A methionine on a helix, with a small alanine and a pair of glycines nearby, is the landmark of this site on an EthD domain-containing protein from Diaporthales. The binder is a nanobody, numbered sequentially along its chain. The structures and all the shifts in binding come from computation, not experiment.

Target sequence: MASTTSHVTVLYPNKEGYKFDMDYYLKKHMPLVQDKWGSFGLKQYYVTDLRGEDQPYTVTCTLVWEGGLEGFAKGVEAAGAEVMGDVSNFSSEQPLLIKGSVVGTMN

Starting nanobody: EVQLVESGGGQVETGGSLRLSCQASGSNFRFYYVAWFRQRPGKEREFVATIFQNPFFATYGSSVKGRFTISRDNAKSTVYLQMNSLKPEDTAVYYCYAILGSDKSWGQGTQVTVSS

Predicted structure:
């Protein structure tokens, strides 16, 4: 299969006094994301806990999109409001989103 | 509940441009997910565009990508939709939508009519 894989990485800033409910994120938010976006090419995600270090972000989630970022755009079109509207239930901070095509991987 | 007021609609010729504005009430605007939707005659309301914050990252419906540009000015509590290369099929009522948790709201809509 020709690789058209892309990443969207969601980053939650490390600001003094932040709140992040990891249990809600893993048990409620990410299942919602998978339910709403799985049919648009979301193949995998990785949630990384960066807390406990002096780092600019506390939590990240990399969303792996088969078929490139067109799937992400369709997902946002279909359910972006619902997914992003859920953020206040687990995070005091608005996330940043960055995106790109995967251009290398281990064989 | 956030209150949203759209403006900037009107009549324009095919190939023309319009800029819509959506003014939000309150000081928490920067935390809202915001998007533009439209309802074409006889059709269901459909997604047009959204913009995420930091960095500004926008996503568009396929029928408007490349022609429309969404932008956001948090200091003015305003979201904009720059519409270029307008077509008769862009004729619709355009709605602004905002959500933060359980606080969600639609604007009243602004009519855009594209004449041939």
């Amino acid at each position: 299969m020709a690789s058209t894989t892309s990443h969207v990485t969601v980053l939650y800033p490390n600001k003094e006094g932040y709140k992040f409910d990891m249990d809600y994120y893993l048990k409620k938010h990410m299942p919602l994301v998978q339910d709403k976006w799985g049919s648009f090419g979301l193949k995998q995600y990785y949630v990384t806990d960066l807390r406990g270090e002096d780092q600019p972000y506390t939590v990240t989630c990399t969303l792996v999109w088969e078929g490139g970022l067109e799937g992400f755009a369709k997902g946002v079109e279909a359910a972006g409001a619902e997914v992003m509207g859920d953020v206040s239930n687990f995070s005091s901070e608005q996330p940043l989103l960055i995106k790109g095509s995967v251009v290398g991987t281990m064989n | 509940e956030v209150q949203l007021v759209e403006s900037g609609g009107g009549q324009v010729e095919t190939g023309g441009s319009l800029r819509l504005s959506c003014q939000a009430s309150g000081s928490n605007f920067r935390f809202y997910y915001v998007a533009w939707f439209r309802q074409r005659p006889g059709k269901e309301r459909e997604f047009v565009a959204t913009i995420f914050q930091n960095p500004f990252f926008a996503t568009y419906g396929s029928s408007v990508k490349g022609r429309f540009t969404i932008s956001r000015d948090n200091a003015k509590s305003t979201v904009y939709l720059q519409m270029n290369s307008l077509k008769p099929e862009d004729t619709a009522v355009y709605y602004c939508y905002a959500i933060l948790g359980s606080d969600k709201s639609w604007g009243q809509g602004t009519q855009v009519t594209v004449s041939s």

That landmark is the target's Met84, in a helical surface that adjoins a strand carrying Leu96 to Lys99 and a loop carrying Gln94 and Pro95. Every mutation is in the nanobody, and each mutant is compared with the parent, the best design so far.

Is p.Arg30Asn with p.Gln53Asn a neutral change for binding?

Result: No, it is predicted to be beneficial, and this mutant becomes the parent. Arg30 in CDR1 only grazes the target's Gln94, and Gln53 in CDR2 skims Gln94 to Leu96. Neither asparagine keeps a lasting contact, and neighbours lose contacts with the target's Leu96 and Ser88, so the contacts leave the gain unexplained.

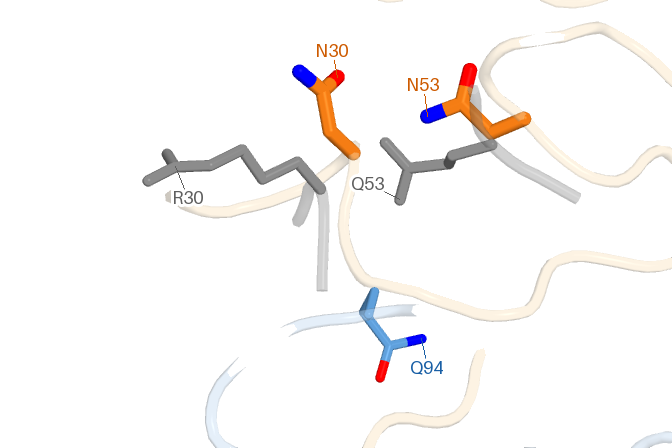
Mutations p.Arg30Asn and p.Gln53Asn near the target's Gln94, with old side chains gray, new ones orange and target residues blue. Each close-up shows one of several predicted models, with close polar atoms joined by dashes; the discussion ignores those that don't recur across predictions.

Does p.Tyr97Ser with p.Leu100Asp tend to improve or spoil binding?

Result: It tends to spoil it in the model. In CDR3, Tyr97 rests against the target's Ala81 and Leu100 brushes Gln94, while neither replacement stays in touch. Losing nonpolar cover may outweigh the contacts the binder's Tyr32 gains with Met84 and Gln94.

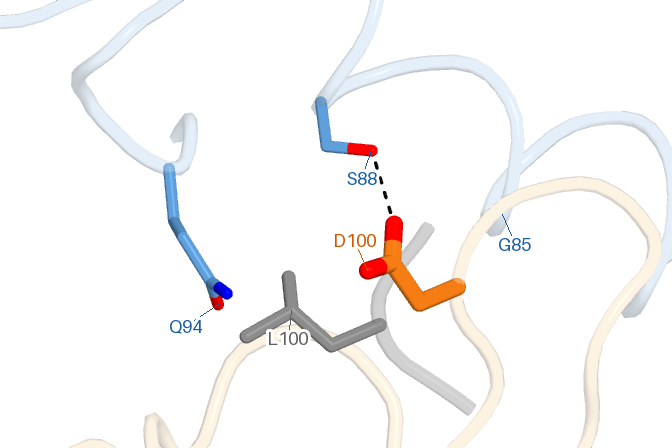
Mutation p.Leu100Asp with the target's Gly85, Ser88 and Gln94.

True or false: would p.Phe31Pro outperform the parent?

Result: True, it is predicted to, and it becomes the parent. Phe31 lies against the target's Gln94, which proline only grazes. However, the binder's Asn30 gains a backbone hydrogen bond to Gln94, and its Tyr32 settles against Val87 and Gln94. Proline restricts the backbone and may hold CDR1 in a shape that serves these neighbours.

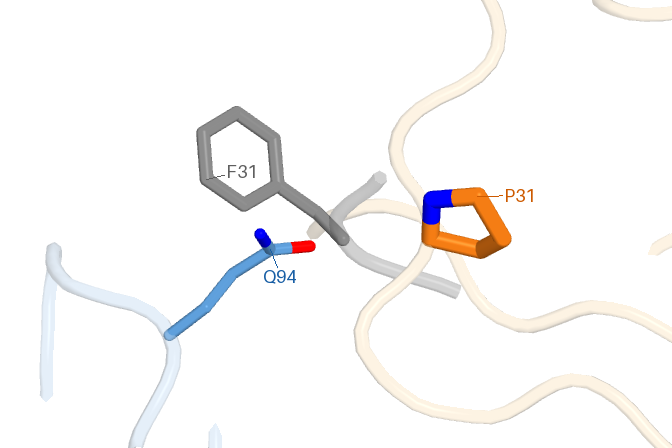
Mutation p.Phe31Pro beside the target's Gln94.

Does p.Phe57Trp with p.Lys104Asn retain, exceed or fall short of the parent's binding?

Result: It falls far short in the prediction. Phe57 in CDR2 bridges the target's Phe72, Leu97 and Lys99, whereas tryptophan loses Leu97. In CDR3, Asn104 keeps little of the lysine's contact with the target's Gly85. The larger ring may fit poorly between helix and strand, but either mutation could be responsible.

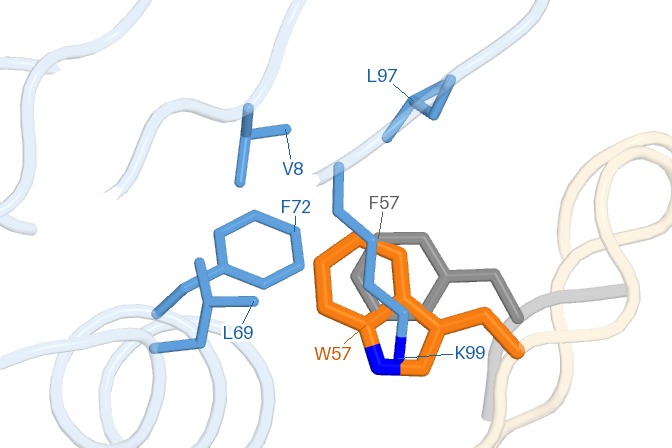
Mutation p.Phe57Trp among the target's Val8, Leu69, Phe72, Leu97 and Lys99.

Is binding indifferent to p.Pro31Asn with p.Tyr33Asn?

Result: No, the pair is computed to be highly detrimental. The parent's Pro31 only skims Gln94, but its Tyr33 covers the target's Gly80, Ala81 and Met84. The mutant cannot be placed reliably, so its contacts are unknown. A short polar amide is plausibly a poor substitute for a ring on this nonpolar surface.

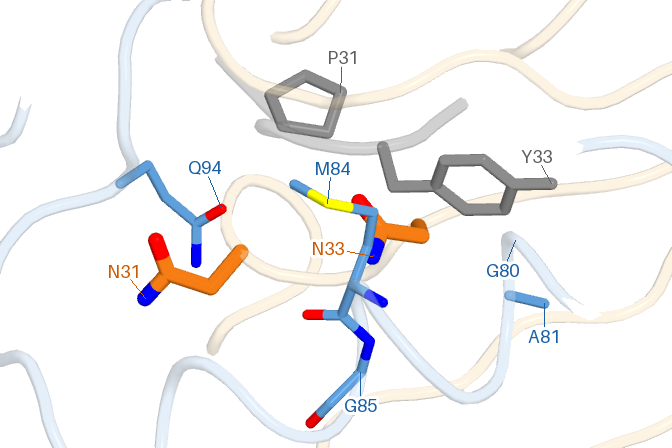
Mutations p.Pro31Asn and p.Tyr33Asn with the target's Gly80, Ala81, Met84, Gly85 and Gln94.

Would p.Tyr33Lys with p.Ile99Val help or harm binding?

Result: It is expected to harm it greatly. Both original residues touch the target's Met84, Tyr33 from CDR1 and Ile99 from CDR3, and the mutant has no dependable binding arrangement. Lysine would bring a charge to a nonpolar patch while valine shortens the reach, and either may matter.

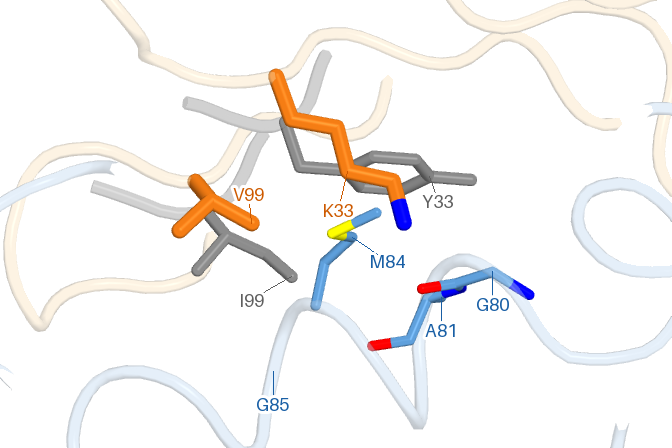
Mutations p.Tyr33Lys and p.Ile99Val, laid onto the parent's pose, with the target's Gly80, Ala81, Met84 and Gly85.

True or false: would p.Phe57Ser with p.Tyr97Met beat the parent?

Result: False, it is predicted to do far worse. Ser57 loses the target's Phe72 and scarcely reaches Leu97 and Lys99, while Met97 grazes Ala81 as the tyrosine now does. CDR2 gains hydrogen bonds to the target's strand, but the salt bridge from the binder's Lys65 to Glu70 disappears. The new bonds apparently cannot make up for the losses.

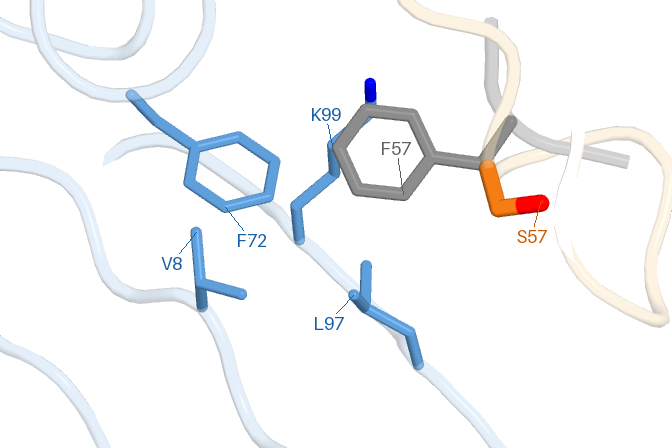
Mutation p.Phe57Ser with the target's Val8, Phe72, Leu97 and Lys99.

Does p.Gly101Asp with p.Lys104Tyr match, surpass or trail the parent?

Result: It trails far behind in the model. In CDR3, position 101 trades a glancing contact with the target's Ser88 for one with Gln94, and position 104 lets go of Gly85. The binder's Phe47 and Thr59 also lose Val76 and Phe72, suggesting that changes in this loop can shift the whole nanobody.

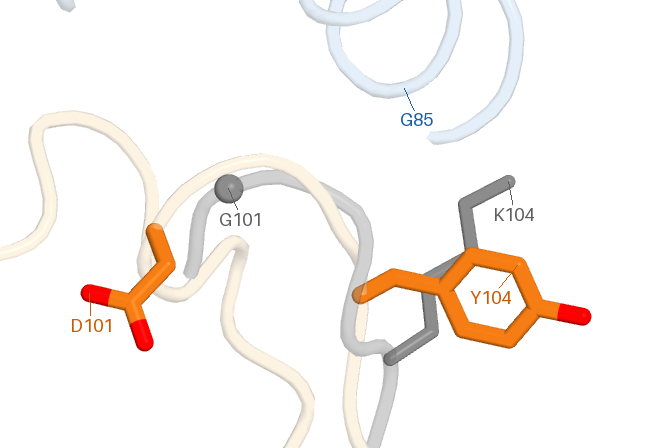
Mutations p.Gly101Asp and p.Lys104Tyr near the target's Gly85.

Is p.Ser102Lys neutral as far as binding goes?

Result: Yes, it is predicted to be about neutral, and the parent stays. Ser102 in CDR3 brushes the target's Ser88, and lysine brushes both Ser88 and Asn89. This polar edge of the site seems to have room for a long charged side chain.

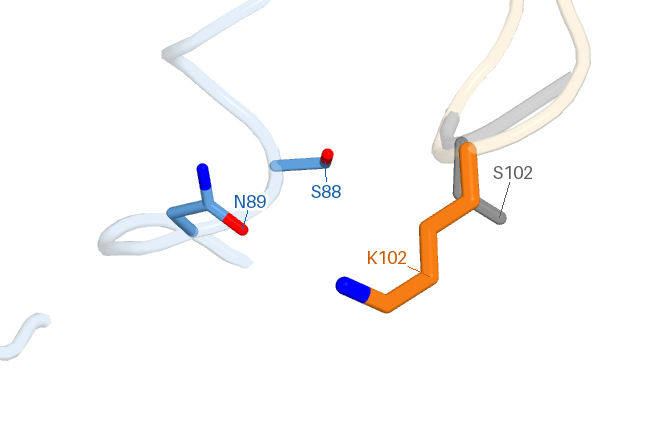
Mutation p.Ser102Lys beside the target's Ser88 and Asn89.

Does p.Pro31His with p.Tyr33Phe tend to strengthen or weaken binding?

Result: It weakens predicted binding sharply. Phe33 keeps the tyrosine's contacts with Gly80, Ala81 and Met84, and His31 grazes Gln94 as proline does. Between them, however, the binder's Tyr32 loses the target's Val87, Gln94 and Pro95. That fits a shaping role for proline, though the missing tyrosine hydroxyl may also count.

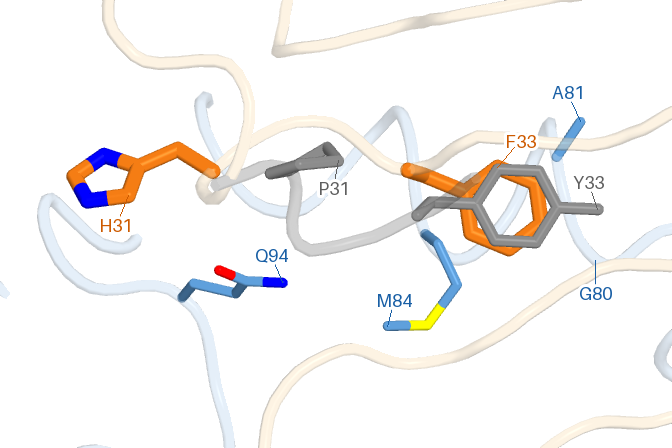
Mutations p.Pro31His and p.Tyr33Phe with the target's Gly80, Ala81, Met84 and Gln94.

True or false: would p.Asn30Tyr with p.Phe57Asp outdo the parent?

Result: False, it is computed to underperform by a wide margin. Tyr30 lacks the backbone hydrogen bond to the target's Gln94, and Asp57 loses Phe72 and only skims Leu97 and Lys99. An acid might seem a good partner for that lysine, but no salt bridge appears, and a carboxylate probably suits the nonpolar surroundings poorly.

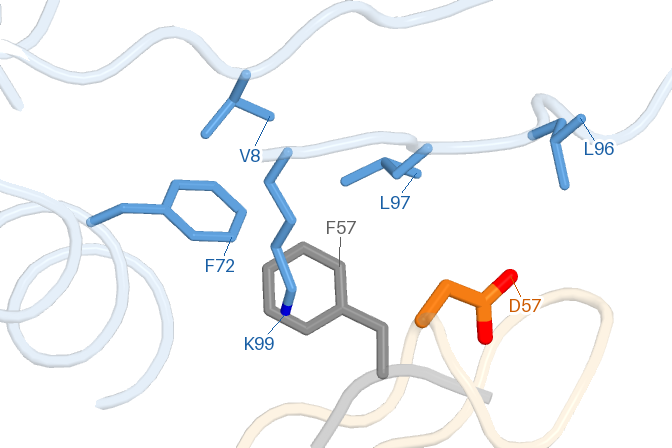
Mutation p.Phe57Asp with the target's Val8, Phe72, Leu96, Leu97 and Lys99.

Does p.Asn30Tyr with p.Tyr33Lys equal, exceed or fall below the parent?

Result: It falls far below in the prediction. The parent's Asn30 bonds to Gln94 and its Tyr33 covers the helix at Met84, but no trustworthy placement emerges for the mutant. Asparagine or lysine at 33 has accompanied each such outcome, which casts suspicion on that position without isolating it.

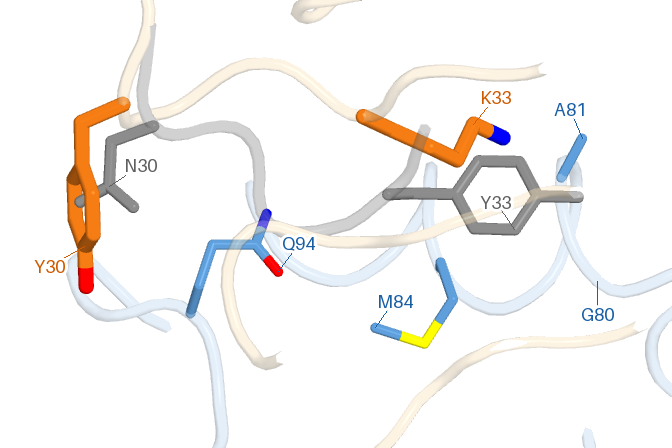
Mutations p.Asn30Tyr and p.Tyr33Lys with the target's Gly80, Ala81, Met84 and Gln94.

Does p.Ile99Ala with p.Lys104Ser leave binding unchanged?

Result: No, it is modelled as detrimental. Ala99 still meets the target's Met84, though with less nonpolar surface than isoleucine, and Ser104 drops the contact with Gly85. The framework also loses contacts with the target's Val76 and Glu77. Smaller CDR3 side chains may seat the nanobody less well.

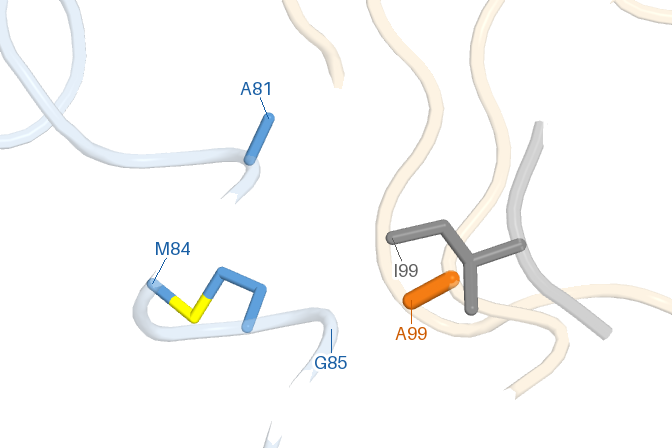
Mutation p.Ile99Ala with the target's Ala81, Met84 and Gly85.

Is p.Tyr32Trp with p.Tyr33Met likely to improve or spoil binding to the target?

Result: It is predicted to spoil it. Trp32 adds the target's Met84 and Leu97 to the tyrosine's Val87, Gln94 and Pro95, while Met33 keeps Met84 but loses Gly80 and Ala81. A flexible chain may cover these small residues less well than a flat ring, and wider contact next door does not rescue the pair.

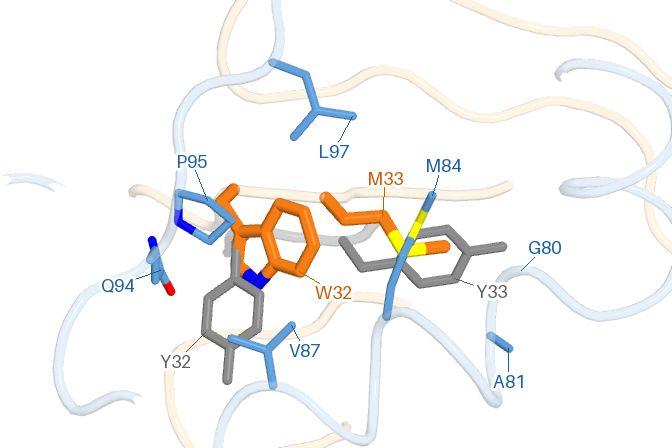
Mutations p.Tyr32Trp and p.Tyr33Met with the target's Gly80, Ala81, Met84, Val87, Gln94, Pro95 and Leu97.

True or false: would p.Thr59Asp with p.Gly101Thr bind better than the parent?

Result: False, it is expected to bind far worse. Thr59 in CDR2 touches the target's Phe72 and Ala73, but aspartate keeps only Ala73, and the binder's Phe52 also loses Phe72. Thr101 skims more of the surface around Ser88 than glycine, without taking hold. A charge beside the target's aromatic ring may be costly, as may losing glycine's flexibility.

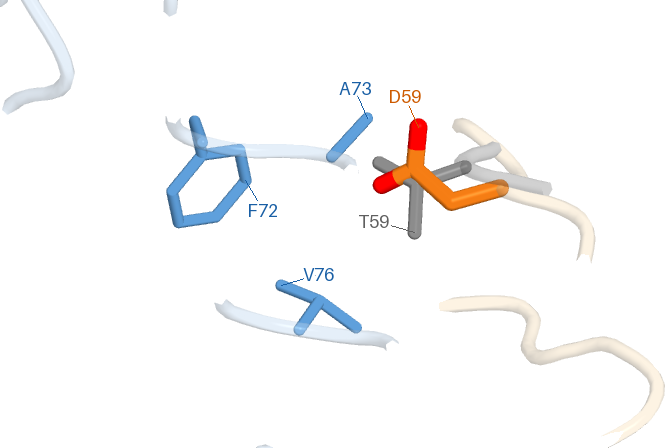
Mutation p.Thr59Asp with the target's Phe72, Ala73 and Val76.

Does p.Phe52Ser retain, exceed or fall short of the parent's binding?

Result: It falls far short in the computation. Phe52 in CDR2 joins the target's Phe72, Met84 and Leu97, and with serine no reliable complex emerges. This mutation stands alone, so the loss belongs to position 52, probably because serine cannot fill the hydrophobic centre of the site.

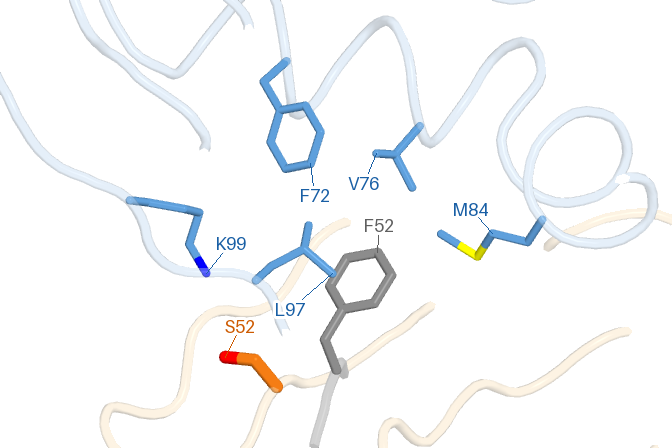
Mutation p.Phe52Ser among the target's Phe72, Val76, Met84, Leu97 and Lys99.

Is p.Tyr32Ile with p.Ser102Lys a neutral change?

Result: No, it is predicted to be beneficial, and both mutations are kept. Ile32 retains the target's Val87, Gln94 and Pro95 and adds Met84, while the binder's Ile99 moves from Met84 to Ala81 and Gly85. Lys102 forms a hydrogen bond to Asn89, where serine only brushed Ser88. Since p.Ser102Lys alone is about neutral, the gain seems to need the compact, nonpolar isoleucine, perhaps in cooperation with the lysine.

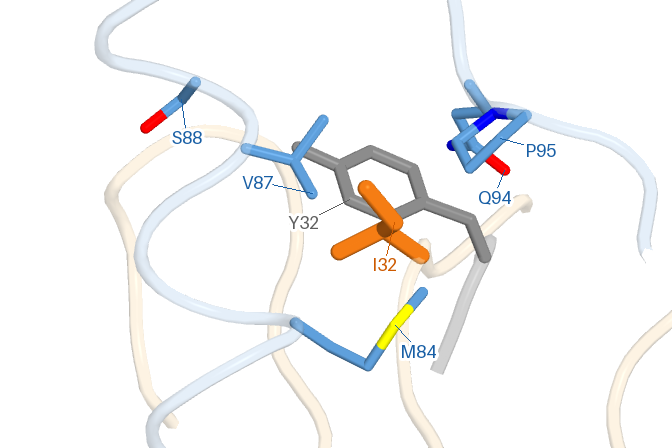
Mutation p.Tyr32Ile with the target's Met84, Val87, Ser88, Gln94 and Pro95.

This last mutant is the best overall, carrying p.Arg30Asn, p.Phe31Pro, p.Tyr32Ile, p.Gln53Asn and p.Ser102Lys. It is predicted to bind far better than the starting nanobody, with a confidently modelled interface.

Final nanobody: EVQLVESGGGQVETGGSLRLSCQASGSNFNPIYVAWFRQRPGKEREFVATIFNNPFFATYGSSVKGRFTISRDNAKSTVYLQMNSLKPEDTAVYYCYAILGKDKSWGQGTQVTVSS

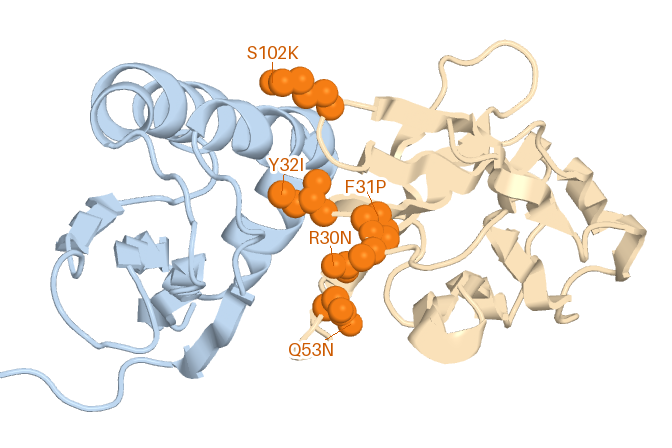
The whole final complex, with the target pale blue, the binder pale orange and side chains that differ from the start as orange spheres.

What, then, does this target want? The predictions favor a hydrophobic centre, with the binder's Phe52 against the target's Phe72, Val76, Met84 and Leu97, Phe57 between helix and strand, and Tyr33 over Gly80, Ala81 and Met84. The evidence is cleanest for Phe52, since the other two change only in pairs. In CDR1 they favor proline at 31 and isoleucine at 32, with the Asn30 backbone bonded to Gln94. The binder's Phe47, Thr59 and Ile99 extend the helical contact, and polar links ring the edge, from its Lys65 to Glu70, its Ser62 backbone to Glu77 and its Lys102 to Asn89.

The models argue against small polar or charged side chains at 33, 52 and 57. More tentatively, they discourage tryptophan at 57, aspartate at 59, shrinking Ile99 and replacing Pro31, Gly101 or Lys104. Extra hydrogen bonds elsewhere do not appear to repay lost hydrophobic contact at the centre.